# Substitutions in a nanobody designed against an actinomycete DUF2249 domain

The binder covers a surface of the target formed mainly by β-strands, along with the flanking loops and part of a helix. The target is a DUF2249 domain-containing protein from Actinomycetes, and the binder is a nanobody (VHH). All effects on binding described here, like the structures themselves, come from a prediction model and not from laboratory tests.

Target sequence: MNLPLVDASKGPSIPTLNASEIPHAVRHGAIHGALGTLNVGESMILIAPHDPLPLLKEVDQREESFTREYLKKEPKEVHIKFTRTA

Starting nanobody: QVQLQESGGGLVQAGGSLRLSCAASGRIGSPVAMAWFRQTPGKEREFVAAIRIRTGRPLYADSVKGRLTISRGNAKNTVSLQMNVLKPDDTAVYYCAAIIRERDGKQTYWGQGTQVTVSS

Predicted starting complex, target first:
Amino acid sequence: MNLPLVDASKGPSIPTLNASEIPHAVRHGAIHGALGTLNVGESMILIAPHDPLPLLKEVDQREESFTREYLKKEPKEVHIKFTRTA
Amino acid sequence: QVQLQESGGGLVQAGGSLRLSCAASGRIGSPVAMAWFRQTPGKEREFVAAIRIRTGRPLYADSVKGRLTISRGNAKNTVSLQMNVLKPDDTAVYYCAAIIRERDGKQTYWGQGTQVTVSS
């Protein structure tokens, strides 16, 4: 039994990616890679130190559609849940 | 600003039907898609269905295929969710979401939710 089964949450856990933990040079690529793994109805959470407007513009250009749910939106800490809807 | 208003929720017996509606109002840019999500206490908000506004193409979560139908409504910027053969497990607050292309990019708007309760 390892962490994923009773893992961060028992049952389906939503992958969470903290932008501050990704080296700047590869940050947007890693986030886009994670978004690309989502099937319709699946979600991921992005944690960022600010509202990531440049990234959000890039996400807007993707062929997939995502809803955005701000789980936290504070001046120095933003949590965005993306759910693929198409 | 855009506001979403859900309607049509209520109490229904198992096996019954409900039709939910969601209307977007305000300064609406170019709608891309609208969707339904649902949430039960103690669980995360769950995707139910979405529809691309321009084409009318629907998409559904596997758990609701064959029982729920999303469609564009008769009024502009309106979608509906026809819910048939309802089960107690369908009890939830149903939220409408809209993805709207605006001058500064796409924005997601959420409604306040409408309660659906399915009694056995």

Numbering is sequential along each chain and follows no antibody scheme. In the starting model, the binder's framework and CDR2 lie over target Val40, Thr67, Glu69 and Thr85, while CDR3 runs past target Asp60, Thr67 and Arg68. Every substitution is in the binder, and each variant is compared with its parent sequence, the best design up to that point.

## 1. Positions 57 and 58

Once glutamate is put in place of Arg57 and alanine in place of Pro58, the predicted interaction is severely undermined. Neither original CDR2 residue touches the target consistently, and the variant has no reliable pose, so contacts do not explain the loss. The charge reversal or the loss of proline's backbone restraint could act indirectly.

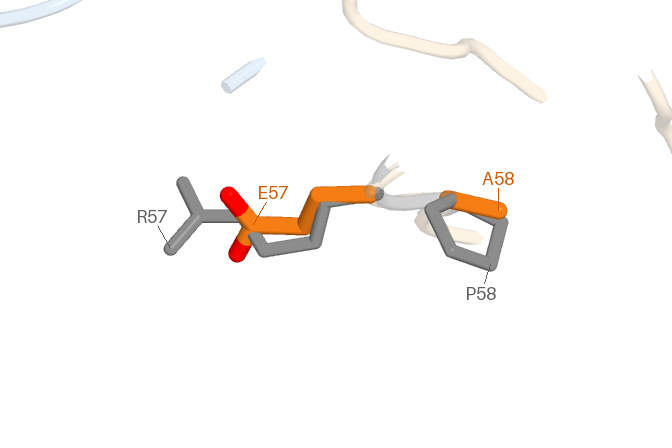
Glutamate in place of Arg57 and alanine in place of Pro58, laid onto the parent's pose, with old side chains gray, new ones orange and no target residue (blue in other close-ups) near enough to draw. In every panel, a dashed line is a polar contact in that particular model; the discussion ignores those that don't recur across predictions.

## 2. Position 50

When glycine is modeled in place of Ala50, the complex is essentially unaffected. The methyl group of this CDR2 alanine rests on target Thr85, which glycine only grazes. Binder Ala35 now meets Thr85 and binder Arg52 meets target Ala86, which may compensate. The parent sequence is retained.

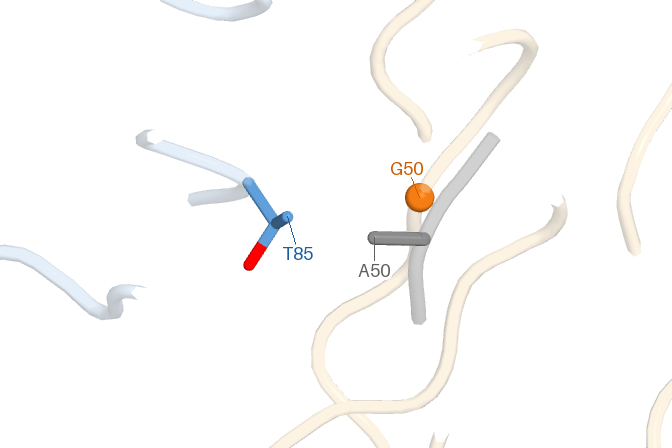
Glycine in place of Ala50, with target Thr85.

## 3. Positions 52 and 108

Threonine in place of Arg52, combined with glutamate in place of Thr108, is expected to weaken binding greatly. Arg52 in CDR2 only brushes target Glu63, Ser65 and Ala86. Thr108 in CDR3 lies against target Thr67 and Arg68 and hydrogen-bonds to the Arg68 backbone. A long, charged glutamate may fit poorly there, but the variant cannot be placed with confidence and the substitutions cannot be separated.

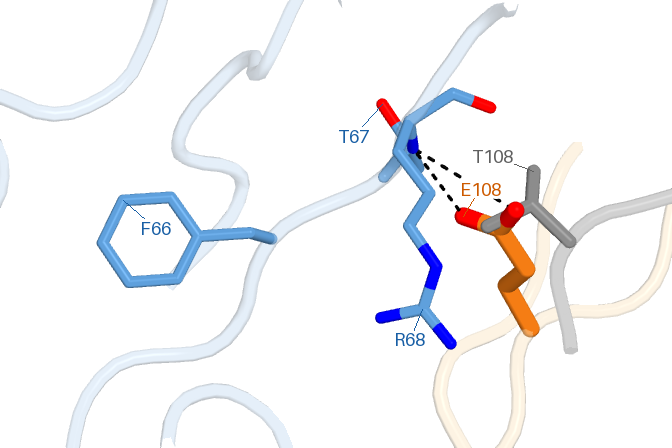
Glutamate in place of Thr108, with target Phe66, Thr67 and Arg68.

## 4. Positions 32 and 99

The predicted affinity of the variant with tyrosine in place of Val32 and asparagine in place of Ile99 comes out behind the parent's. Val32 in CDR1 lightly touches target Ser65, and Ile99 in CDR3 sits on target Thr67. No dependable pose emerges, so either the added aromatic bulk or the lost nonpolar surface could be responsible.

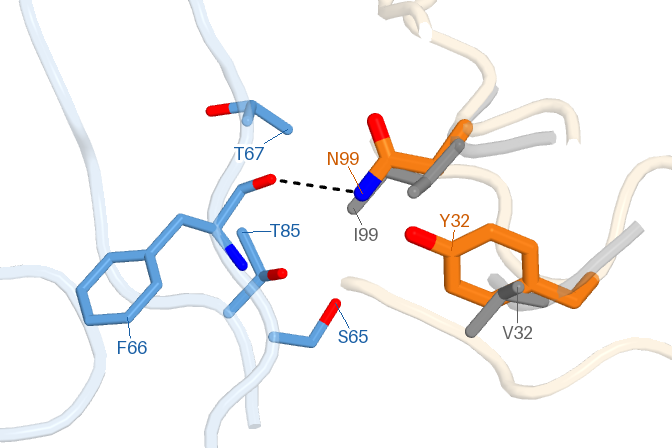
Tyrosine in place of Val32 and asparagine in place of Ile99, with target Ser65, Phe66, Thr67 and Thr85.

## 5. Position 99

With serine in place of Ile99, the modeled interaction is sharply weakened. The isoleucine covers target Thr67, whereas the variant finds no convincing position on the target. This single substitution suggests that a small polar side chain cannot replace that nonpolar packing.

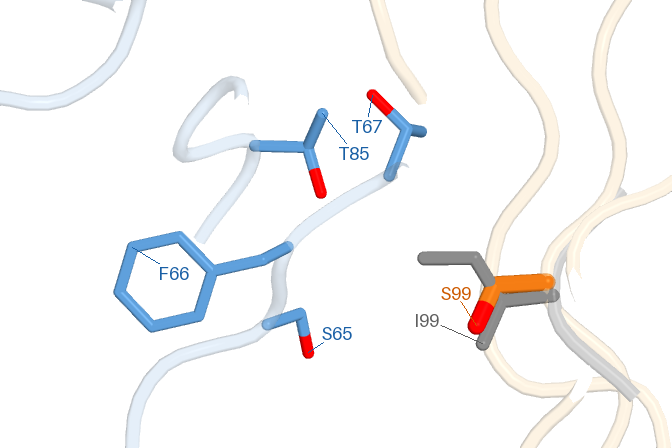
Serine in place of Ile99, with target Ser65, Phe66, Thr67 and Thr85.

## 6. Position 108

When phenylalanine is modeled in place of Thr108, the complex is strongly destabilized, and its arrangement becomes uncertain. Phenylalanine lacks a hydroxyl to bond with the target's Arg68 backbone, and its ring is probably too large for the space beside target Thr67.

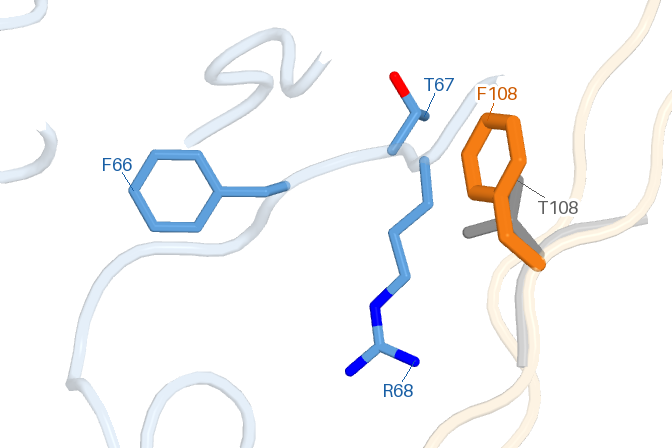
Phenylalanine in place of Thr108, laid onto the parent's pose, with target Phe66, Thr67 and Arg68.

## 7. Position 105

Proline in place of Gly105 is expected to weaken binding. This CDR3 glycine makes only glancing contact with target Asp60. The variant docks differently, with proline against target His32 and Arg62. Proline's constrained backbone may be incompatible with the parent's loop conformation.

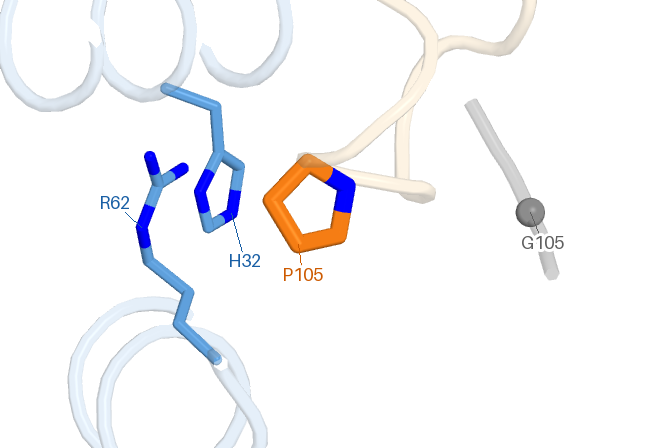
Proline in place of Gly105, with the parent laid onto the new pose beside target His32 and Arg62.

## 8. Position 105

For threonine in place of Gly105, computed affinity comes out ahead of the parent's. Threonine still skims target Asp60 and also reaches Lys57 in the same helix, while binder Glu44 loses contact with target Ile14. Such light contacts hardly explain the gain, although threonine may also make the loop less flexible. This variant becomes the parent sequence.

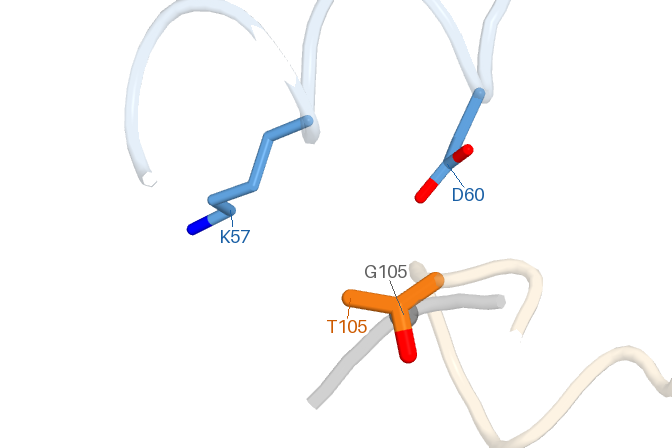
Threonine in place of Gly105, with target Lys57 and Asp60.

## 9. Positions 106 and 108

Once arginine is put in place of Lys106 and serine in place of Thr108, the predicted interaction is heavily undermined. Like lysine, Arg106 lies against target Asp60 and hydrogen-bonds through its backbone to Asp60 and Arg68. Ser108 keeps the bond to the target's Arg68 backbone but packs against Arg68 instead of Thr67, and binder Thr105 settles onto target Lys57. The missing threonine methyl is a plausible cause, though it is not tested alone.

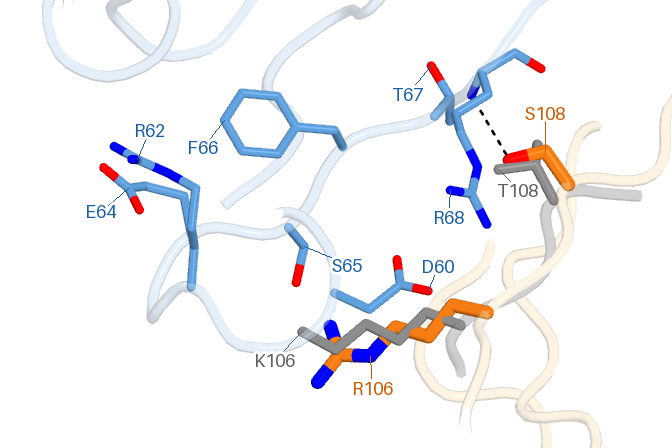
Arginine in place of Lys106 and serine in place of Thr108, with target Asp60, Arg62 and Glu64 through Arg68.

## 10. Position 33

When valine is modeled in place of Ala33, the complex is stabilized. The CDR1 alanine has no lasting contact with the target, whereas valine just reaches target Ser65, Thr85 and Ala86. Its branched side chain may fill a small gap at the rim of the interface. Val33 joins the parent sequence.

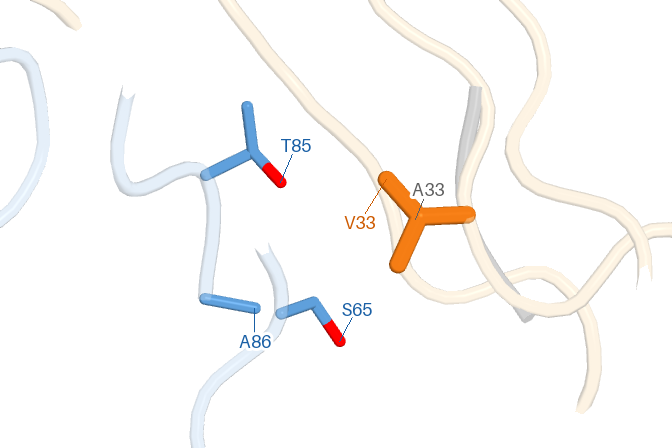
Valine in place of Ala33, with target Ser65, Thr85 and Ala86.

## 11. Positions 57 and 105

Glutamate in place of Arg57, together with arginine in place of Thr105, is expected to improve binding. Binder position 57 stays clear of the target. Arg105 preserves threonine's packing against target Lys57 and adds a salt bridge to target Asp60. That pairing is the likelier source of the gain, but a contribution from Glu57 cannot be excluded. Both substitutions are carried forward.

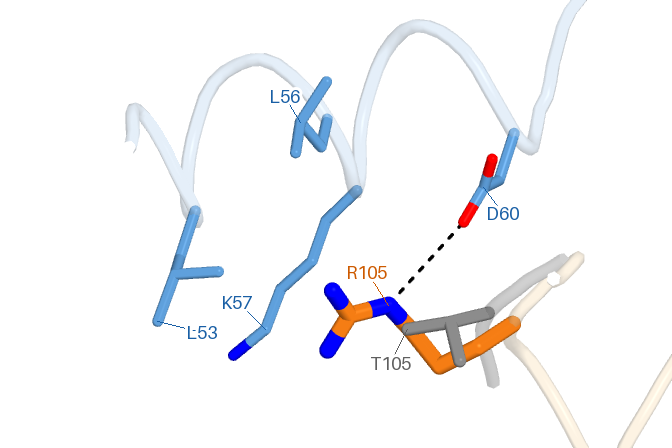
Arginine in place of Thr105, with target Leu53, Leu56, Lys57 and Asp60.

## 12. Position 105

The variant with glycine in place of Arg105 falls behind the parent in predicted affinity. Both the packing on target Lys57 and the salt bridge to target Asp60 disappear, leaving only faint contact with Asp60. Because binder Glu57 is unchanged, this shows an advantage for arginine over glycine, probably through its grip on the helix.

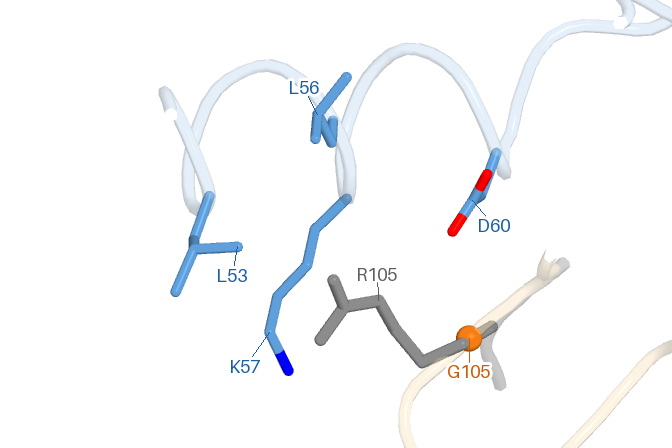
Glycine in place of Arg105, with target Leu53, Leu56, Lys57 and Asp60.

## 13. Position 108

With aspartate in place of Thr108, the computed interaction is much weaker. Aspartate still contacts target Thr67, bonds to the Arg68 backbone and also packs against Arg68. Nearby, however, binder Arg45 loses its packing and salt bridge with target Glu69, and binder Trp110 loses its bond to the Arg68 backbone. A carboxylate here appears to unsettle the neighboring framework contacts.

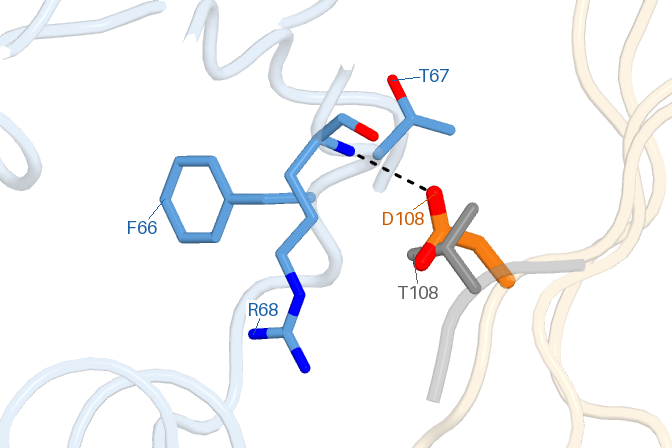
Aspartate in place of Thr108, with target Phe66, Thr67 and Arg68.

## 14. Position 59

When methionine is modeled in place of Leu59, the stability of the complex is about the same. Both CDR2 side chains rest on target Val40 and Ala86, consistent with their similar size and nonpolar character. Binder Lys106 gains a hydrogen bond to the target's Asp60 backbone without evident benefit. Leu59 is retained.

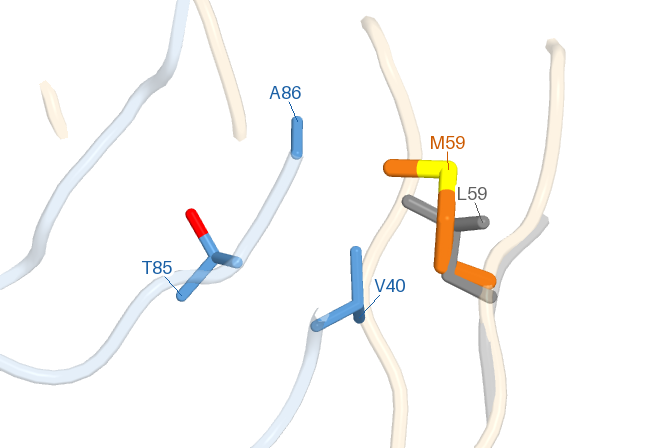
Methionine in place of Leu59, with target Val40, Thr85 and Ala86.

## 15. Position 99

Asparagine in place of Ile99, this time alone, is expected to weaken binding. In the current parent, isoleucine spans target Ser65, Phe66 and Thr67. Asparagine trades this packing for a hydrogen bond to the Phe66 backbone. Binder Lys106 gains a bond to the target's Glu64 backbone, but binder Trp110 leaves Thr67. The new polar contacts apparently do not repay the lost nonpolar cover.

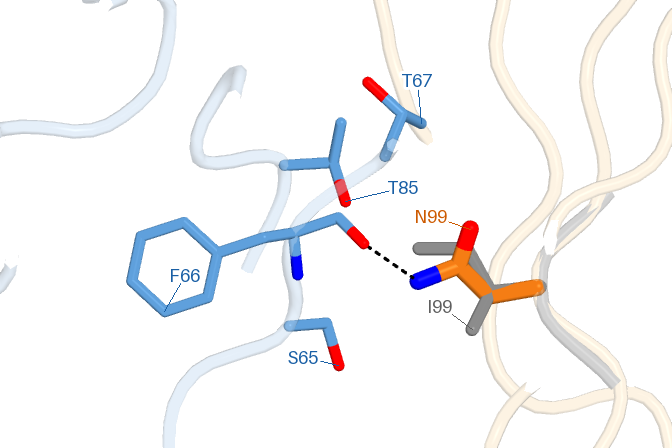
Asparagine in place of Ile99, with target Ser65, Phe66, Thr67 and Thr85.

## 16. Position 108

With proline in place of Thr108, predicted affinity comes out below the parent's. Proline packs against target Thr67 and Arg68 but cannot donate a hydrogen bond to the Arg68 backbone. Binder Arg45 loses its salt bridge to target Glu69, and binder Phe47 leaves target Val40 and Thr85. New contacts of binder Val33 with target Ala86, and of binder Glu44 with target Leu71 and Lys81, seem insufficient to compensate.

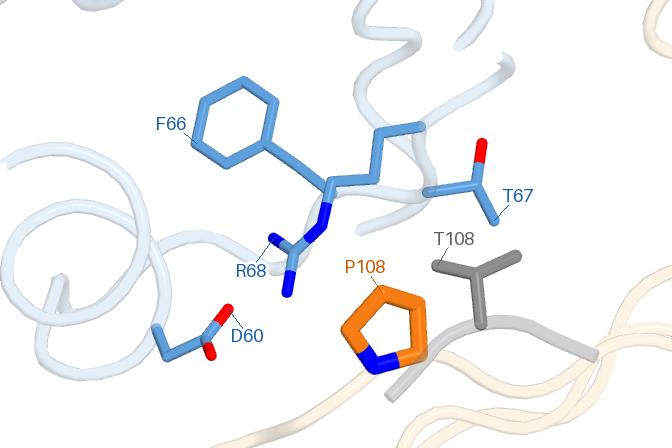
Proline in place of Thr108, with target Asp60, Phe66, Thr67 and Arg68.

## 17. Positions 106 and 107

Once arginine is put in place of Lys106 and glutamate in place of Gln107, the predicted interaction stays level with the parent's. Arg106 keeps lysine's contacts with target Asp60 and Arg68 and adds a hydrogen bond to target Ser65. Glu107 gives up glutamine's marginal contact with Arg68. The apparent tolerance of Arg106 points toward Ser108 as the liability in variant 9, although the backgrounds differ. Neither substitution is kept.

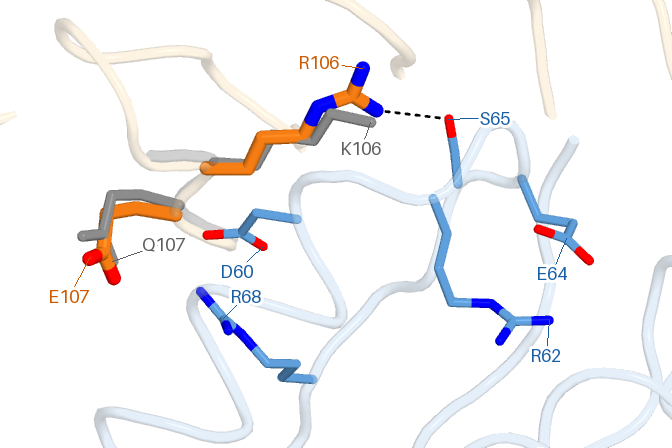
Arginine in place of Lys106 and glutamate in place of Gln107, with target Asp60, Arg62, Glu64, Ser65 and Arg68.

## Final design and interface requirements

The best design is variant 11, which differs from the start by valine in place of Ala33, glutamate in place of Arg57 and arginine in place of Gly105. It is predicted to bind far better than the starting nanobody, and its interface is modeled with confidence.

Final nanobody: QVQLQESGGGLVQAGGSLRLSCAASGRIGSPVVMAWFRQTPGKEREFVAAIRIRTGEPLYADSVKGRLTISRGNAKNTVSLQMNVLKPDDTAVYYCAAIIRERDRKQTYWGQGTQVTVSS

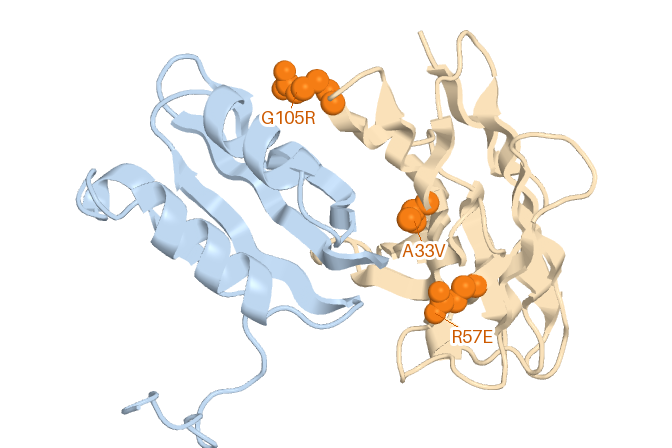
The final complex, with the target pale blue, the binder pale orange and the side chains that differ from the start as orange spheres.

The predictions favor close cover of the target strand from Ser65 to Glu69. Binder position 99 does best with nonpolar isoleucine, ahead of serine or asparagine. Position 108 favors threonine, which is compact and uncharged and both packs on target Thr67 and bonds to the Arg68 backbone. Binder Phe37, Phe47 and Trp110 supply aromatic packing, and binder Arg45 pairs with target Glu69, although these framework positions are untested.

At the target helix, the models favor arginine at binder position 105, long enough to lie along target Lys57 and pair with Asp60. Binder position 106 bonds through its backbone and appears to accept lysine or arginine. Near target Thr85 and Ala86, nonpolar side chains suit the binder, with valine at 33 and leucine or methionine at 59. The predictions argue against small or polar replacements at 99, glycine or proline at 105, and aromatic, acidic or proline residues at 108, where even serine is suspect.